Researcher: The target is a HAD family hydrolase, with this sequence: MPKIISFDMDGTLVDAEFTDWVWGHGIPTLYAEKVGLSFEEAKDFVMQEYLKVGEGAIEWYDIKYWFRFFQLEESWRVVMERYTDKIKVYPDVHHILERLGGRFPLVLTSNAGREFIDIEMEATGLGRYFDRIFSATTDFGEVKKSADFYQRICEVLETRPQEIVHVGDHYEFDYLVPRSLGIRAFYLDRSRERSGDFVIPELRDLEERFPIIEDSRSQTEPACGRQGLKKSEI

The starting design is a 72-residue minibinder: MRKLSFMELLAEGQKLLNEIAKRGEKTPEEIEKIFSEEFQKLYAKYANFPNIKAGIVIDGEKMYPVIKMKDD

Co-folded model of the target and the binder:
């Protein structure tokens, strides 16, 4: 019996539109205004500076770093909040979070910087479904959801990998990696290019996979912290 | 095929350019041509993006992609 269901955020709960507007529009617009460049010239310069840092560095994910680097005078939060109307929740999200959240503690596990996660959770109201929120980059200094990241999550949650279900849209970091540790990973393939027992094209399919989620029950005795926390253990 | 974010597209472009540079290509012009052609194929594989111009810039000993969306 799983104790916890973990969800990825970007590409799983919300699409990339908000982050694309922030990184590809918001910062270049501010830089253009600051230095007197056209938008196109500013965007070219900004993209080159992103690439000089590269995705392997924590700074790639850190909006505060870039506001300091480009010496942007506006608050990063105020600027990001201008684009909250670009946050798009996938249609299947509220339904599945209500269904599963009524039965399991839910956690969020994301690469994104905490600043993006917080604004997205506040703007969508999705934060109310999650008992815990983890940022690999901000909370653990890890640029990828690596095996070490998932092991740390298990330690913090006081669970075994076999007691966690994980759902996300990145084949390597949401499926292969957690699966290698014994986590019950579902690959969310919204493009519908793959099939398999643990491949789903949309989140609603988790309801139909519910027997798979529950069928991993052997005579596993409930963990102390899991055993009806409100019931008798307290 | 998973749709790429803006930041993911930049990162994938850099990875492709680095891979091409390791093939022992002789001149920056030759590398740029191969990069532009292969980057276009990568986009088609990752879905319905319009044609993109992709080039390179050299800063010191490092090469970086220059990626332009053609709006015309």

Modeller: All structures and effects on binding here are computed predictions, presumably reasonable but not measured.

Researcher: What does F49K do, in a binder loop?

Modeller: This variant is superior by the score and becomes the template, the design that further edits build on. Neither phenylalanine nor lysine keeps steady contact with the target, so the contacts don't explain the gain.

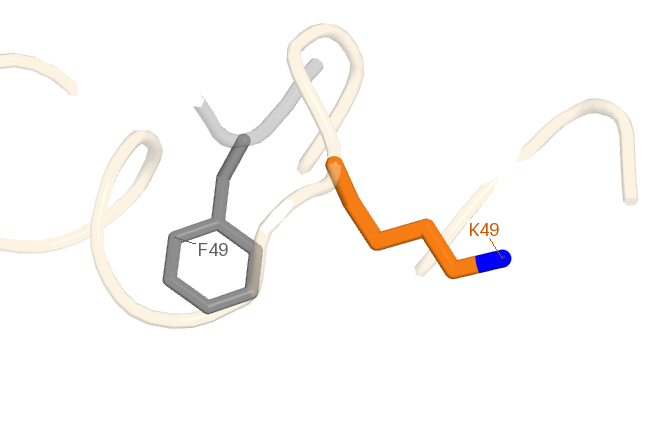
Close-up of F49K, with the old side chain gray and the new one orange; target residues, blue in close-ups, are too distant to appear here. Each close-up shows one of several predicted models, with close polar atoms joined by dashes; the description keeps to bonds found in a majority of the models.

Researcher: And Y64W, on the binder's second strand?

Modeller: It scores about level with the template, so Y64 stays. Tryptophan rests against the target's L51 and K52 as tyrosine does, and adds a hydrogen bond to Q48. Elsewhere, binder L10 and M69 gain contacts, while binder R2 loses its packing against target D169 and binder D59 its salt bridge. These shifts may offset each other.

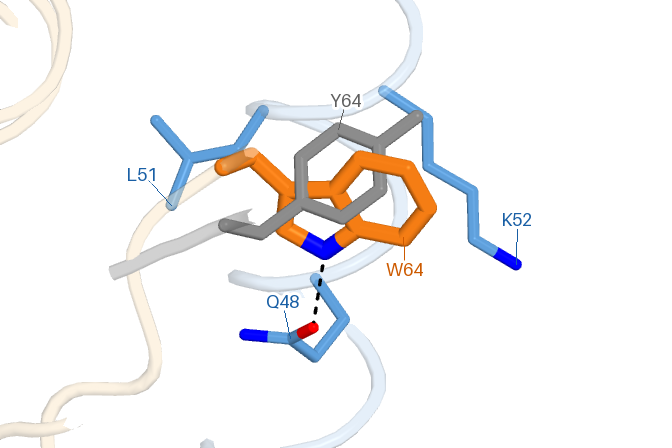
Y64W beside target Q48, L51 and K52.

Researcher: What about D59E, on the first strand?

Modeller: The score hardly moves, and the template stands. Glutamate is longer than aspartate but has the same charge, and it keeps the salt bridge to target K52.

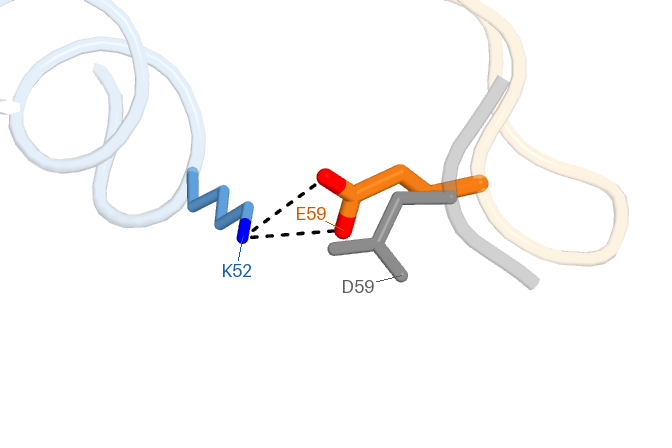
D59E with target K52.

Researcher: How does P65A fare, on the second strand?

Modeller: By the score it is superior, so the template now carries F49K and P65A. Proline lies against target L51 and makes a backbone hydrogen bond to Q48, whereas alanine only grazes M47 and L51. Elsewhere, binder R2 gains contact with target H170, and binder Q14 with target L51, although binder E12 comes near the like-charged target E55. Proline often fits strands poorly, so replacing it may let the binder settle better.

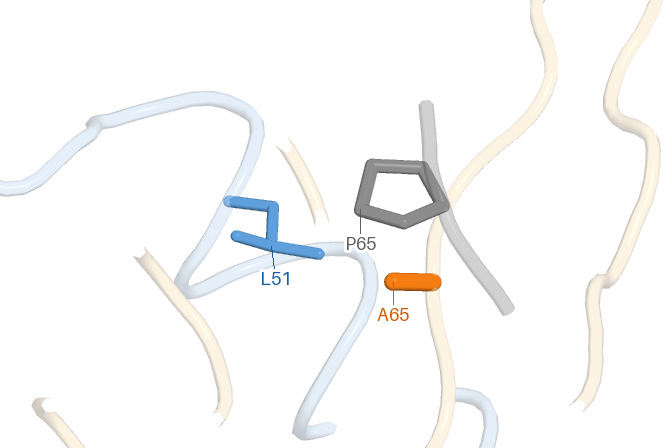
P65A next to target L51.

Researcher: What happens with V57T, on the first strand?

Modeller: It roughly ties with the template and is not kept. Valine sits against target D44 and Q48. Threonine, similar in size, keeps the D44 contact and hydrogen bonds to Q48, with no evident benefit.

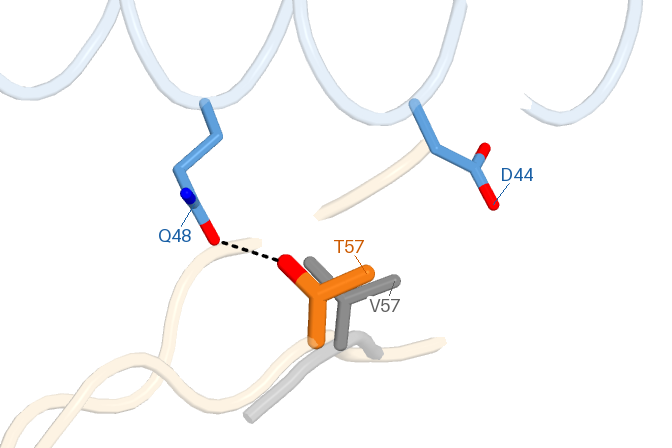
V57T with target D44 and Q48.

Researcher: And D71E, in the binder's tail?

Modeller: There is no real change by the score, so D71 remains. Aspartate has no steady target contact, and glutamate only brushes the target's W21 and H25. The neighbouring binder D72 loses its contacts with target F39 and K43, apparently at little cost.

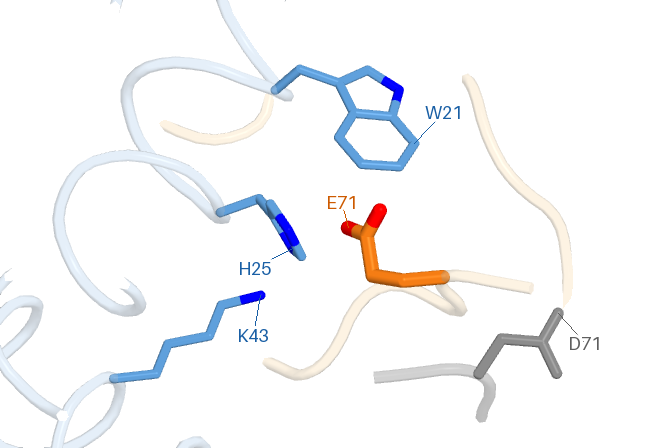
D71E with target W21, H25 and K43.

Researcher: Does the loop edit N51D matter?

Modeller: The variant scores much like the template, which stays. Neither residue holds a contact with the target, which may be why the added negative charge is tolerated.

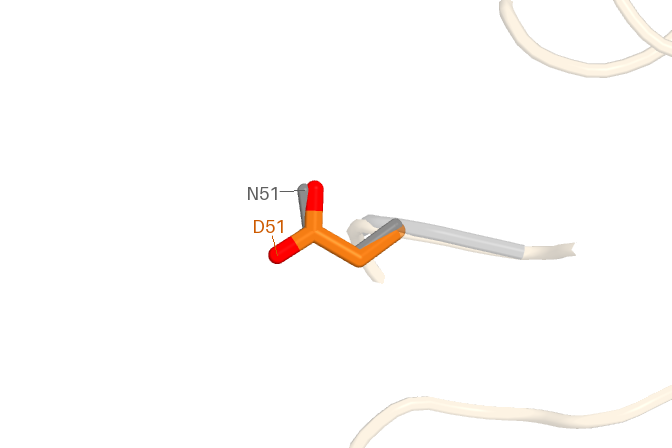
N51D, with no target residue near enough to draw.

Researcher: What about N48Y, also in a loop?

Modeller: It is neither superior nor inferior by the score, and is left out. Asparagine skims the target's A16, E17 and D20, while tyrosine settles against D15 and A16. Firmer contact with this largely acidic patch seems to add little.

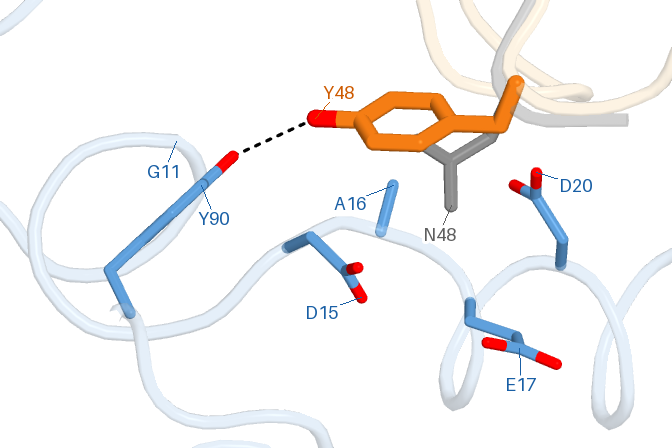
N48Y among target residues including D15, A16, E17 and D20.

Researcher: How does D59S do?

Modeller: About the same by the score, so aspartate stays. The short, neutral serine gives up the salt bridge to target K52 and only just reaches Q48. That suggests the bridge is dispensable.

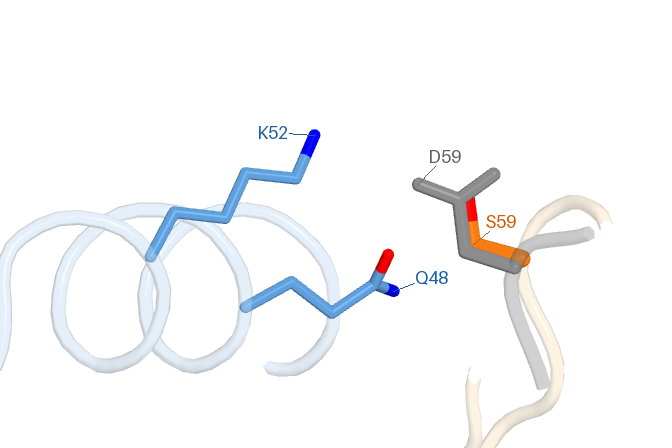
D59S with target Q48 and K52.

Researcher: And Y64D?

Modeller: This variant is far inferior by the score and is dropped. In the template, tyrosine lies across the target's Q48, L51 and K52, but aspartate makes only faint contact with Q48 and L51. Binder V57, D59 and D72 lose contacts too. Since tryptophan is tolerated here, the site probably needs a broad side chain to cover the target's leucine, which a small charged one cannot do.

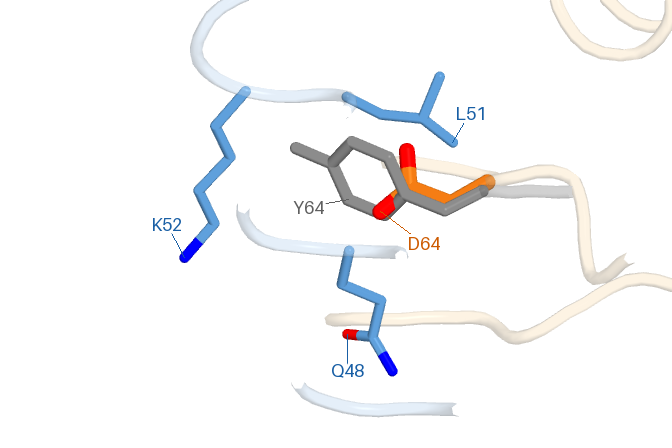
Y64D beside target Q48, L51 and K52.

Researcher: What does F6M do, in the binder's first helix?

Modeller: It is inferior by the score, so the template keeps F6. The ring nestles among the target's D20, W23, G24, K43, M47 and Y50. Methionine keeps the backbone hydrogen bond to D20 and still meets W23, G24 and Y50, but loses the other packing. Binder A65 gains a backbone hydrogen bond, while binder R2, L10 and V57 lose contacts. A slim, flexible chain seems to fill this pocket less well, even though it is hydrophobic.

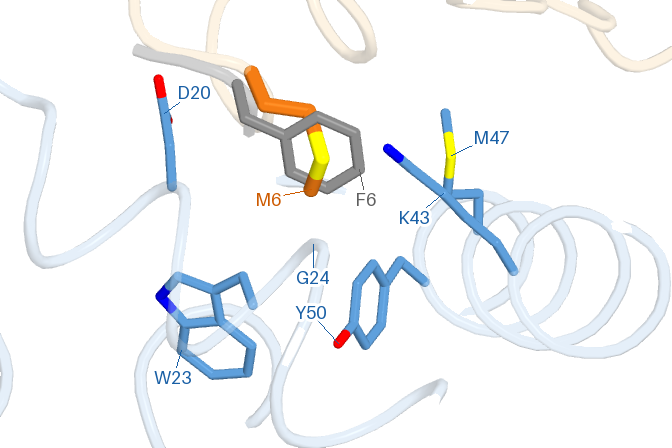
F6M amid target D20, W23, G24, K43, M47 and Y50.

Researcher: And D72E, at the binder's C-terminus?

Modeller: The score is essentially unchanged, as is the template. Aspartate touches target F39 and forms a salt bridge with K43, while glutamate has no lasting target contact. As with D71E, these tail contacts look expendable.

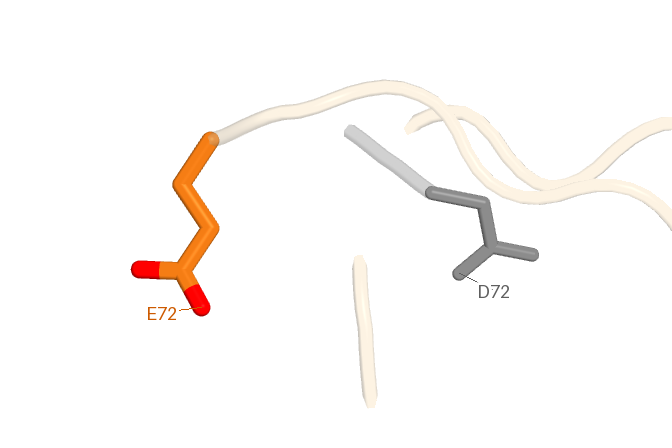
D72E, with the old binder laid onto the new pose and no target residue close enough to draw.

Researcher: What comes of F6R?

Modeller: By the score it is far inferior, and it is discarded. Arginine keeps the backbone hydrogen bond to target D20, and even adds a salt bridge to D20 and a hydrogen bond to the backbone of G24. But it loses the packing against the target's W23, K43 and Y50, and brings its positive charge near K43. Contacts shift elsewhere too, including at binder M1 and R2. The new polar bonds apparently cannot make up for lost aromatic packing and likely repulsion.

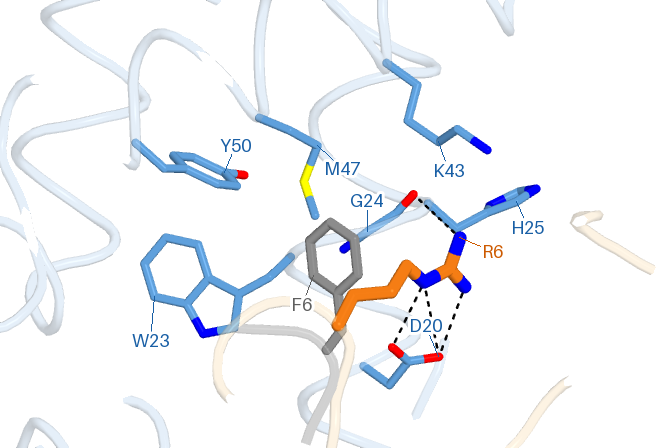
F6R among target residues including D20, W23, G24, K43 and Y50.

Researcher: How about K49M?

Modeller: It is on a par with the template by the score, so K49 stays. Lysine now lightly touches target W21, whereas methionine rests against target D20. The positive charge appears unnecessary.

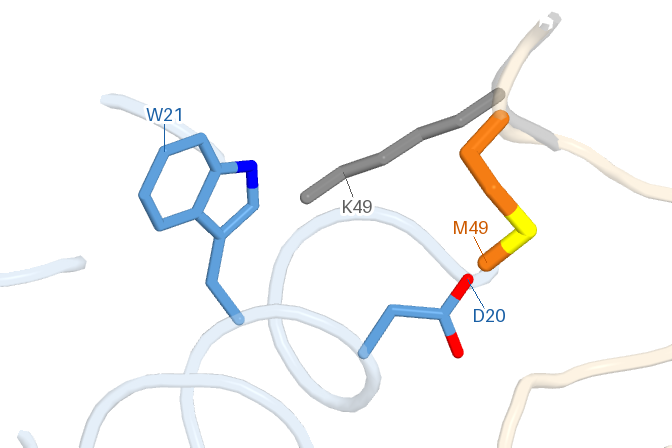
K49M with target D20 and W21.

Researcher: And D59Q?

Modeller: The score shows little difference, and the edit is not carried forward. Glutamine replaces the salt bridge to target K52 with a hydrogen bond. With glutamate and serine also tolerated, neither charge nor length seems critical here.

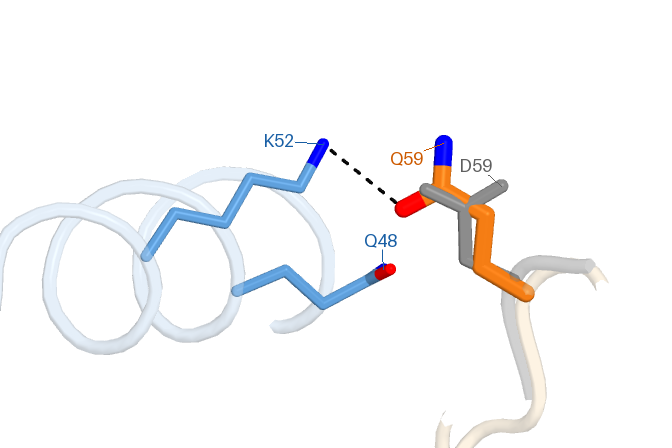
D59Q with target Q48 and K52.

Researcher: What does V66I do, on the second strand?

Modeller: The variant comes out about even by the score, leaving V66 in place. Both branched side chains lie against target D44 and M47. The extra carbon finds no new partner, and binder V57 loses its contact with target D44.

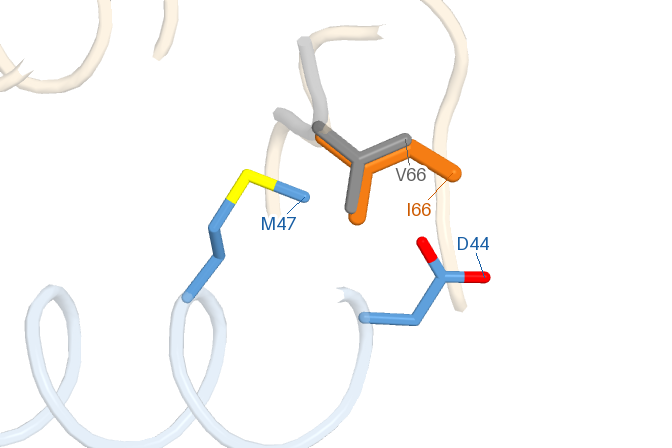
V66I beside target D44 and M47.

Researcher: What about K49V?

Modeller: It roughly matches the template by the score and is not adopted. Valine loses lysine's light touch on target W21 and makes no steady contact of its own. Since lysine, methionine and valine fare alike, the gain from F49K may come from removing phenylalanine.

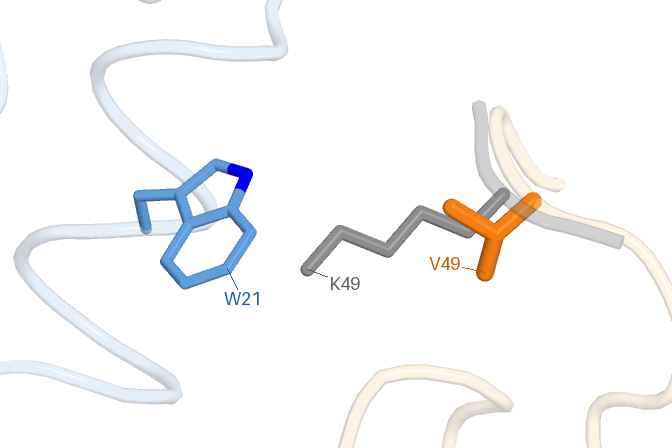
K49V with target W21.

Researcher: And M7I, in the first helix?

Modeller: That variant is far inferior by the score, so methionine stays. Both residues contact the target's W23, Y50 and W60, so those partners alone don't explain the drop. Elsewhere, binder M1 gains backbone hydrogen bonds, binder R2 trades target H170 for G11, and binder V57 loses target D44. Isoleucine branches close to the backbone, and may fit among the aromatic rings less easily than flexible methionine, shifting the binder.

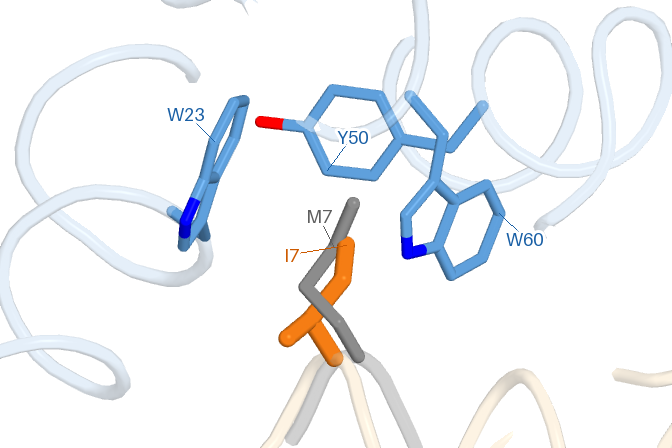
M7I with target W23, Y50 and W60.

Researcher: Which design is best overall?

Modeller: The template with F49K and P65A, which is far superior to the start by the score and has a confidently predicted interface: MRKLSFMELLAEGQKLLNEIAKRGEKTPEEIEKIFSEEFQKLYAKYANKPNIKAGIVIDGEKMYAVIKMKDD

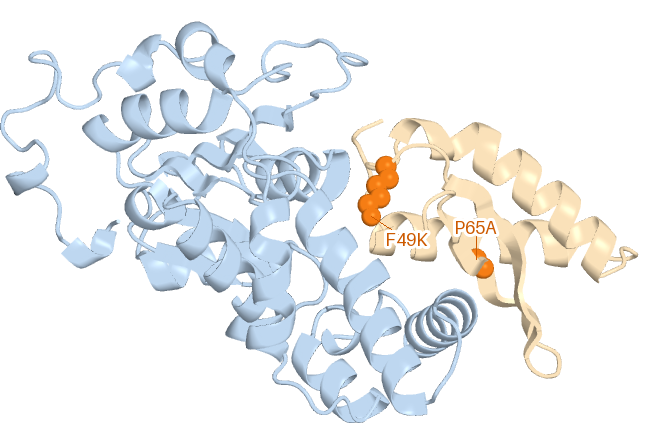
The whole final complex, with the target pale blue, the binder pale orange and the side chains changed by F49K and P65A as orange spheres.

Researcher: So what does this target want from a binder?

Modeller: The predictions favor well-fitted hydrophobic side chains at binder positions 6, 7 and 64. That means phenylalanine at 6, against target W23, M47 and Y50; methionine at 7, against target W23, Y50 and W60; and a large aromatic, tyrosine or tryptophan, at 64, over target L51 and K52. They also prefer alanine to proline at binder position 65, and lysine to phenylalanine at 49, where methionine and valine do about as well as lysine.

Binder L10 and A11 add packing in the modelled interface, and binder R2, K15 and K68 pair with acidic target residues, but no variant tests those positions. Adjusting polar contacts at binder positions 57, 59, 71 and 72 makes little predicted difference. The predictions weigh most against trading the aromatic rings for charges, as in F6R and Y64D, and against isoleucine at 7. As M7I and F6M suggest, a side chain here needs a fitting shape as well as hydrophobicity.